Nanobody substitutions against a bacterial DUF1353 domain-containing protein

Target, the DUF1353 domain-containing protein: MECIAYKSGYKYQMVMAYEVNIPIKPALDIFTDYINLTQGGLLTIKKGYAWDGPSGPTIDTPNFMRGSLVHDALYQLMRTEDEHFSKGQYRDAADRLLRSMCREDGMSWVRAWWVYHGLKIGGDAAADPSHKKATQHAPKGCEKVTT

Starting nanobody (numbered sequentially, not by an antibody scheme): QVQLVESGGGSVQAGGSLRLSCAASGNTSGIVGMGWFRQAPGKEREGVAALLRSGASPYYADSVKGRFTVSLDNAKNTVYLQMNSLKPEDTALYYCAAFARPGSYPYSPYAFSIYWGQGTQVTVSA

Modelled complex:
């Protein structure tokens, strides 16, 4: 009987890679399983990347999706690559980028402004390395003890 | 959940003043900001004025700058809109809105909610 290990709770998954030039430029190229960010600011989010995105029908709109994808990827880098992409150095820039991308995609000024400041208050924890999603195991009896 | 109760709408002549109030109740600890939107007949809903619980400078639509003032009483969870020098084009249904994040950390930092009041009519006669 073989075991699987997985993470659950994601709402969305990329079916095609997305590349974008962003104004956030790390000191070193960062390459991970699903996210690359070059020193020049070329962000690549690879096919298969999963993220939660916006929640609820009143906020979960097309004008929030592209910005939230980019923002989630940058926050994941803050959680996993914190030695080279720390939340202290990059979080505000990522939050500002979310605001501008949402505005480009048609979000109202008030909503984009509230989203930006809402992340200033609540986003610190979301970018923290200690808040990676827990690994789950199946079937029953596959609860590995790797702590 | 957040409930919003509006008051202060009515009819006034051009050049007059009105003051709108909106009290938030329920689970208000997650409220990041409050504000006012309006919708005139045949037009899309537009933001009028908004502010943050943190106390950053309020944001105003260009059409109301210098005439409208938004304020927040954090102790009462009540947002106000003072509307001076009213014009017929200010005639609309005015909605209170509250923008909130969850009370506890989720995996998604985008779990925001917008709560709306029922709206209060403001009518400005020429």
């Amino acid at each position: 009987m073989e075991c699987i290990a997985y993470k659950s709770g994601y709402k969305y998954q990329m079916v095609m890679a997305y590349e974008v030039n962003i104004p956030i430029k790390p000191a070193l190229d960062i390459f991970t399983d699903y996210i690359n960010l070059t020193q020049g600011g070329l962000l690549t989010i690879k096919k298969g990347y999963a993220w939660d995105g916006p929640s609820g029908p009143t906020i979960d709109t097309p004008n929030f999706m592209r910005g939230s994808l980019v923002h989630d990827a940058l926050y994941q880098l803050m959680r996993t690559e914190d030695e080279h992409f720390s939340k202290g150095q990059y979080r505000d820039a990522a939050d500002r980028l979310l605001r501008s991308m949402c505005r480009e995609d048609g979000m109202s000024w008030v909503r984009a402004w509230w989203v930006y400041h809402g992340l200033k208050i609540g986003g610190d924890a979301a970018a923290d390395p200690s808040h990676k999603k827990a690994t789950q195991h199946a079937p029953k009896g596959c609860e590995k003890v790797t702590t | 959940q957040v409930q919003l109760v509006e008051s202060g709408g009515g009819s006034v002549q051009a050049g007059g003043s009105l003051r709108l109030s909106c009290a938030a109740s329920g689970n208000t600890s997650g409220i990041v900001g409050m504000g006012w939107f309006r919708q005139a007949p045949g037009k899309e809903r537009e933001g009028v004025a908004a502010l943050l619980r943190s106390g950053a400078s309020p944001y105003y639509a260009d059409s109301v700058k210098g005439r409208f003032t938004v304020s927040l009483d954090n102790a009462k969870n009540t947002v106000y809109l003072q509307m001076n020098s009213l014009k017929p084009e200010d005639t609309a249904l005015y909605y209170c809105a509250a923008f909130a994040r969850p009370g506890s950390y989720p995996y998604s930092p985008y779990a925001f909610s917008i709560y709306w009041g029922q709206g209060t009519q403001v009518t400005v006669s020429a």

All structures and binding effects described here come from computation, not experiment.

Design 1. I114L changes a CDR3 residue that rests against target I59 and R111. The substitution is predicted to strengthen binding and enters the baseline. Leucine keeps target R111 and exchanges I59 for the helical W114. Moving the branch point further from the backbone probably suits the tryptophan ring better.

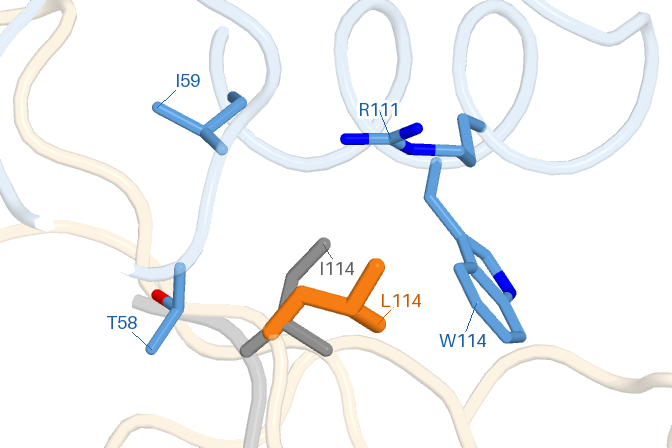
I114L with target T58, I59, R111 and W114; the old side chain is gray, the new one orange and the target residues blue. The close-ups each come from a single predicted structure, whose polar contacts are dashed; the discussion ignores those that don't recur across predictions.

Design 2. Y59I replaces a CDR2 tyrosine that contacts target W109, V110 and W113. The modelled interface improves, and the substitution is kept. Isoleucine retains both tryptophans, while binder A50 gains target W113 and binder Y105 loses target H131. A smaller side chain may let CDR2 settle closer to the helix.

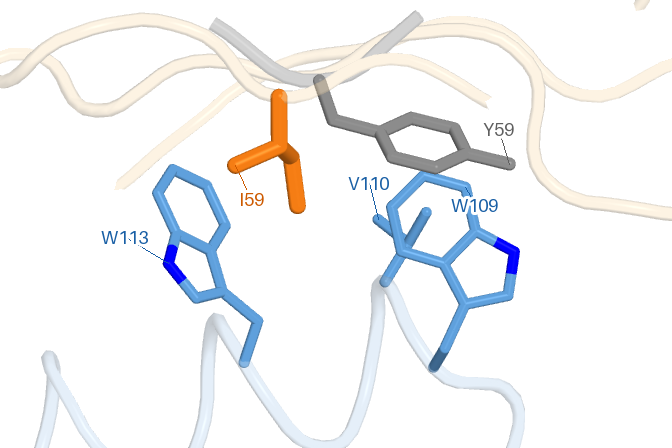
Y59I beside target W109, V110 and W113.

Design 3. A111S adds a hydroxyl to a CDR3 alanine that grazes target S55. Predicted binding is essentially unchanged, so the baseline keeps alanine. Serine forms a hydrogen bond to this loop residue, but the gain may only repay the cost of taking both groups out of water.

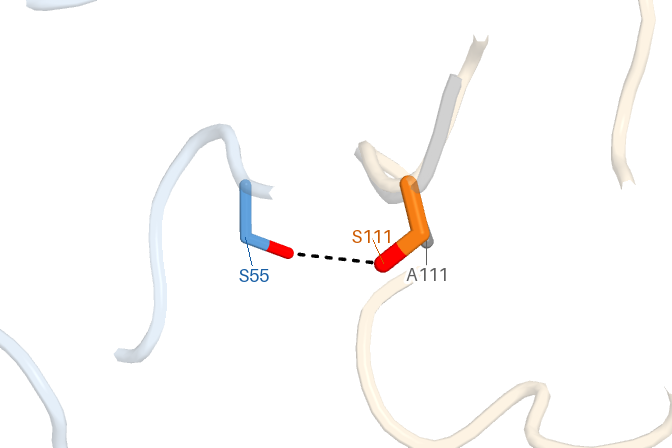
A111S next to target S55.

Design 4. S108R places a long, positive side chain in CDR3, where serine lightly contacts target D52, G53 and S55. The modelled interface holds level, and the baseline stands. Arginine only brushes target G9 and D52, apparently without making a useful charge pair with the aspartate.

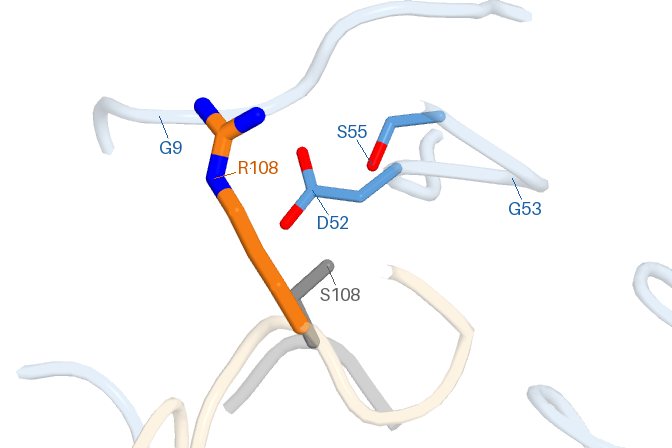
S108R with target G9, D52, G53 and S55.

Design 5. G35L adds a side chain at a CDR1 glycine that just reaches target W114. It is predicted to weaken binding greatly and is dropped. Leucine contacts target W113 and W114, but the nanobody shifts. Binder A50 loses target V110 and W114, and the binder L51 backbone loses its hydrogen bond to W114. New contacts from binder F99 to target G118 and binder Y110 to target L119 do not compensate. Glycine probably leaves room that the tryptophan needs.

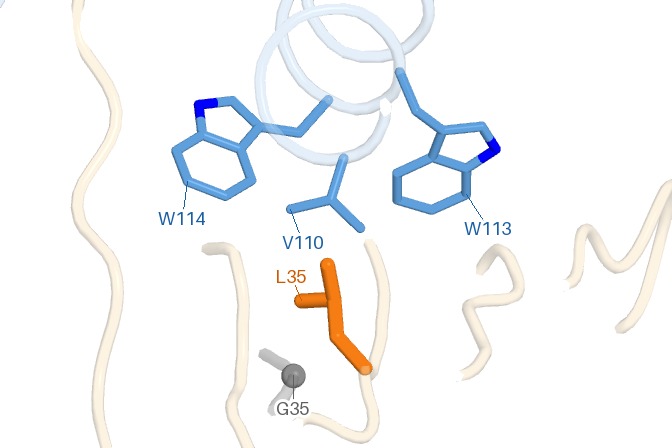
G35L with target V110, W113 and W114.

Design 6. G33R alters another CDR1 glycine in marginal contact with target W114. The modelled interface deteriorates sharply, and glycine stays. The variant cannot be placed reliably on the target, so its contacts are unknown. Arginine may crowd the helix or disturb a backbone shape that depends on glycine.

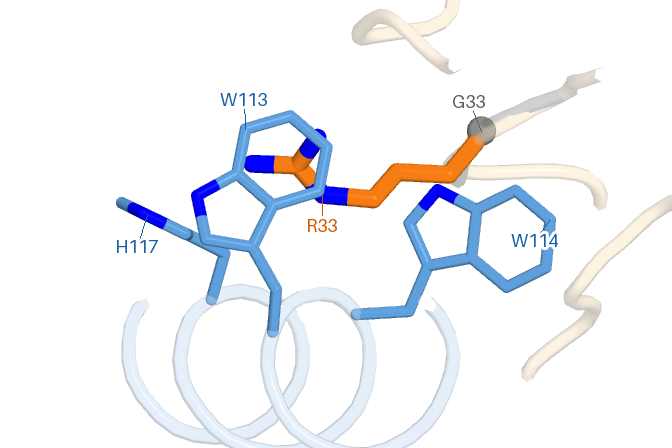
G33R overlaid on the baseline pose, with target W113, W114 and H117.

Design 7. M34V shortens the CDR1 residue between those glycines, which has only a faint contact with target W114. Predicted binding stays about the same, and methionine is retained. Valine makes the same faint contact, suggesting that this side chain contributes little to the interface.

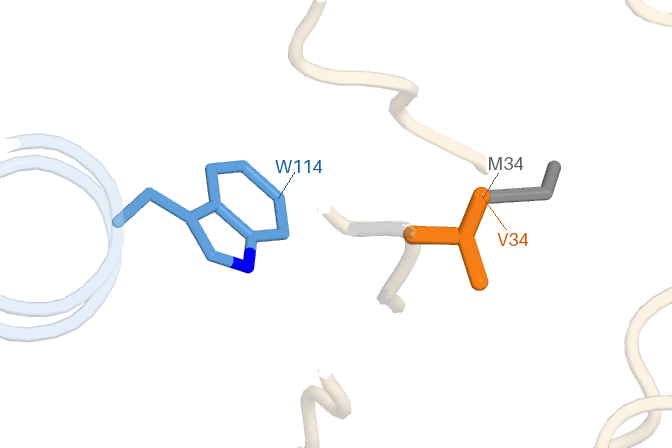
M34V near target W114.

Design 8. P106Y replaces a CDR3 proline lying against target H131. The modelled interface is neither better nor worse, and the baseline is unchanged. Tyrosine finds no consistent partner, so the contact with this loop histidine seems dispensable.

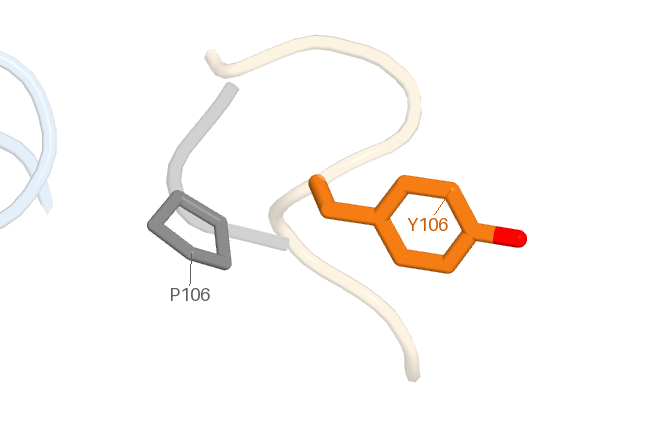
P106Y with the earlier binder overlaid on the new pose; no target residue is near enough to show.

Design 9. F99L exchanges a CDR3 aromatic ring, which meets target W114 and V115, for a branched aliphatic group. The effect on predicted binding is neutral, and phenylalanine remains. Leucine reaches both residues, which suggests that hydrophobic bulk can serve here without a ring.

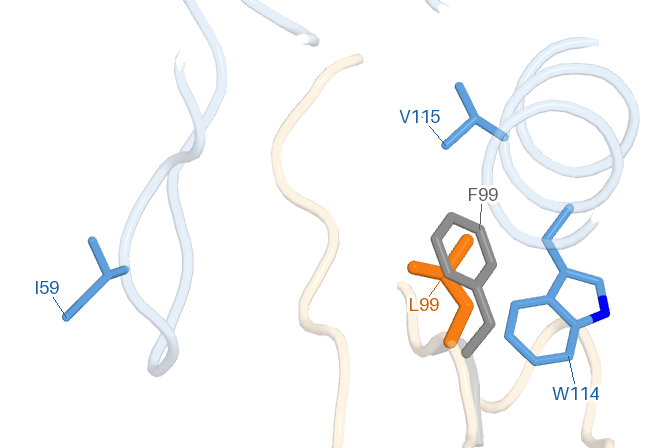
F99L with target I59, W114 and V115.

Design 10. S57N changes a CDR2 serine that skims target W113. The modelled interface shows no real change, so the substitution is not kept. Asparagine is similarly peripheral, probably too far out to matter.

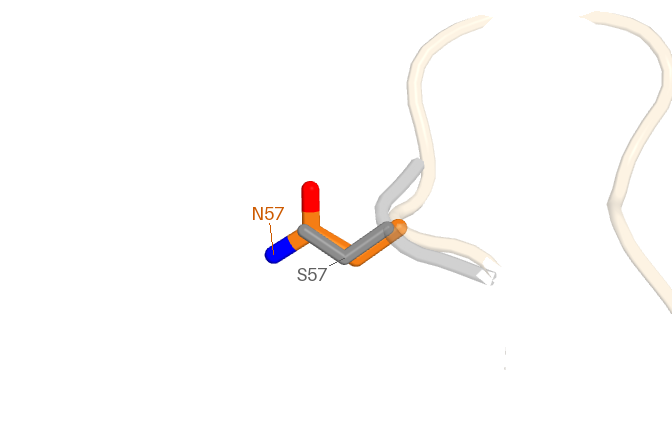
S57N, with no target residue close enough to show.

Design 11. V32F enlarges a CDR1 residue that contacts target I121. Binding is predicted to strengthen, and this design becomes the baseline. Phenylalanine spans target W114, G118 and I121, although binder L114 loses target R111. The ring likely fills the hollow that G118, having no side chain, leaves on the helix surface.

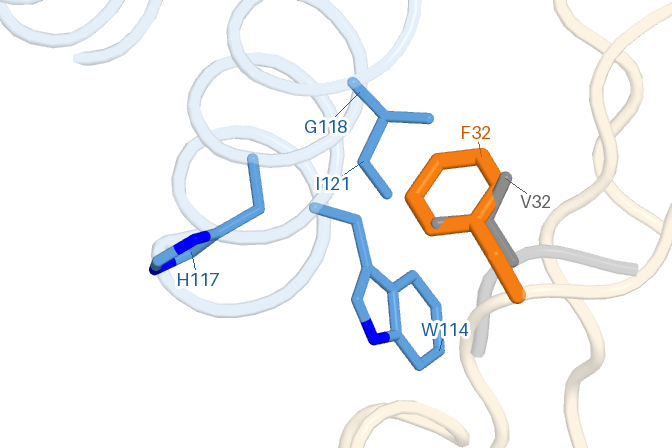
V32F with target W114, H117, G118 and I121.

Design 12. A50I adds hydrophobic bulk at a CDR2 alanine that touches target V110, W113 and W114. Predicted binding weakens severely, and the substitution is discarded. No dependable bound arrangement emerges to explain the result. Alanine plausibly already fills the space, leaving no room for a branched side chain.

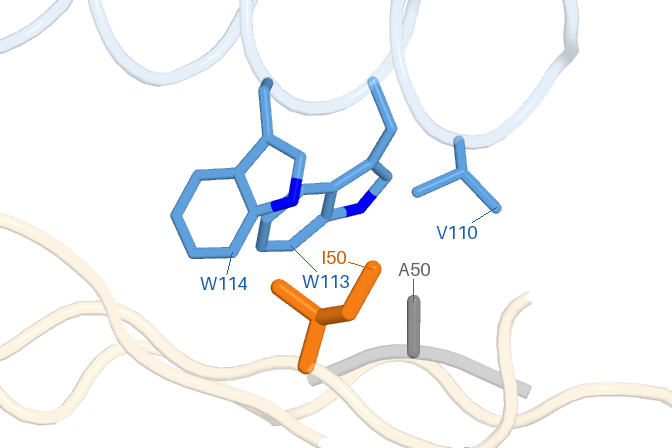
A50I with target V110, W113 and W114.

Design 13. Y107N replaces a CDR3 tyrosine that has no persistent target contact. The modelled interface is comparable to the baseline, which stays in place. Asparagine contacts target K133, while binder L114 regains target R111 and forms a backbone hydrogen bond to target T58. These contacts do not explain why there is no net gain.

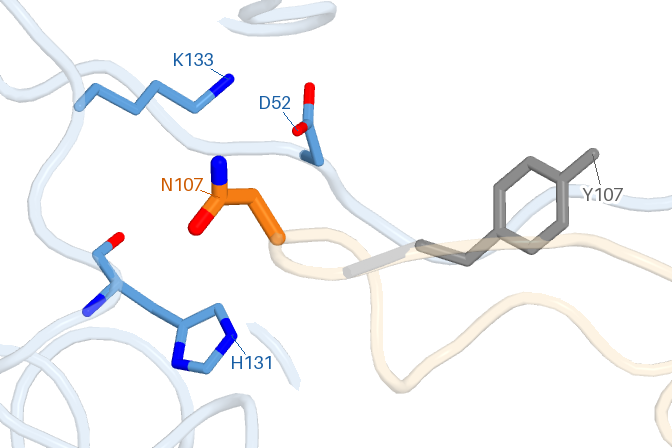
Y107N with target D52, H131 and K133, the earlier binder overlaid on the new pose.

Design 14. F99A removes the CDR3 ring that now lies against target R111, W114 and V115. The modelled interface deteriorates, so phenylalanine is kept. Alanine reaches only W114. Elsewhere in CDR3, R101 moves from target G122 to I121, P109 gains target L119 and F112 gains target W114. Binder S108 loses its hydrogen bond to the target G53 backbone, and binder Y110 loses its packing against target D72. Since leucine is tolerated in design 9, the likely cause is lost hydrophobic volume rather than lost aromaticity.

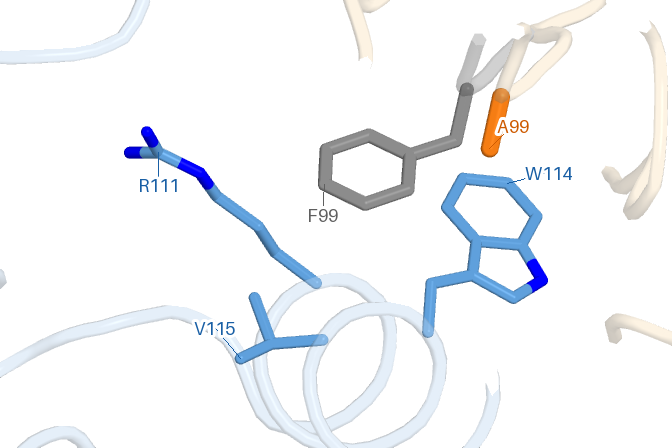
F99A with target R111, W114 and V115.

Design 15. A111S recurs on the baseline that now carries F32, with the CDR3 alanine still grazing target S55. Predicted binding again holds steady, and alanine stays. The hydrogen bond to S55 reappears and binder R101 loses target G122. As before, the bond may simply replace bonds to water.

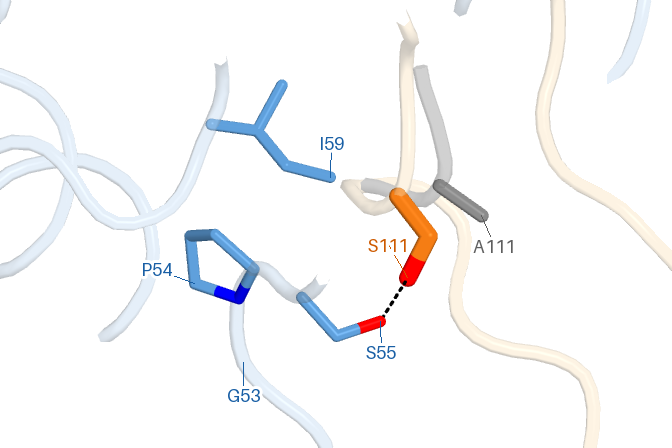
A111S with target G53, P54, S55 and I59.

Design 16. I59K puts a charge at the binder's CDR2 isoleucine, which contacts target W109 and W113. The modelled interface is about equal, and isoleucine is retained. Lysine touches both tryptophans, probably through its aliphatic stem. Binder Y107 gains target H131 and binder L114 regains target R111, while binder S108 loses its hydrogen bond to target G53. Together with design 2, this suggests that a slimmer chain fits here better than tyrosine's ring.

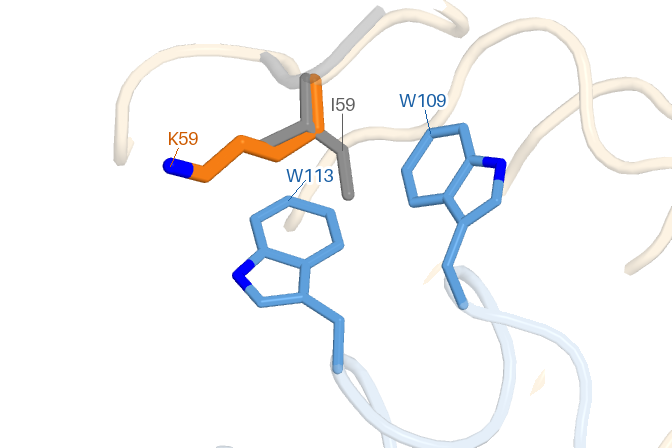
I59K beside target W109 and W113.

The best design overall is design 11, V32F+Y59I+I114L. It is predicted to bind far more strongly than the starting nanobody, with moderate confidence in the modelled interface.

Final sequence: QVQLVESGGGSVQAGGSLRLSCAASGNTSGIFGMGWFRQAPGKEREGVAALLRSGASPIYADSVKGRFTVSLDNAKNTVYLQMNSLKPEDTALYYCAAFARPGSYPYSPYAFSLYWGQGTQVTVSA

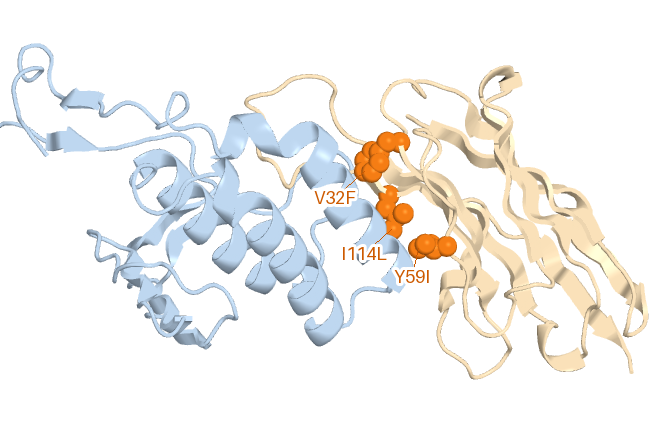
The final complex, with the target pale blue, the binder pale orange and the V32F+Y59I+I114L side chains as orange spheres.

The predictions favor a binder that surrounds the target's largely hydrophobic helical stretch from W109 to G122, above all W114. Binder F32, F37, A50, A97, F99 and L114 all contact that tryptophan, and the L51 backbone hydrogen-bonds to it. Binder L52 and I59 cover target W113, while binder F112 meets target F64, V115, G118 and L119. Binder Y110 appears to be a second anchor, sitting among target G53, P54, F64, S68, H71, D72 and L98 and hydrogen-bonding to H71 and the D72 backbone, though no substitution tests it.

Among the binder side chains tried, the predictions prefer phenylalanine at 32, leucine at 114, a large hydrophobe (phenylalanine or leucine) at 99, and an aliphatic chain (isoleucine or lysine) at 59. They disfavor added bulk at G33, G35 and A50, all close to target W114, and trimming F99 to alanine. The substitutions tried at binder positions 34, 57, 106, 107, 108 and 111 bring no predicted benefit, even where they add a hydrogen bond.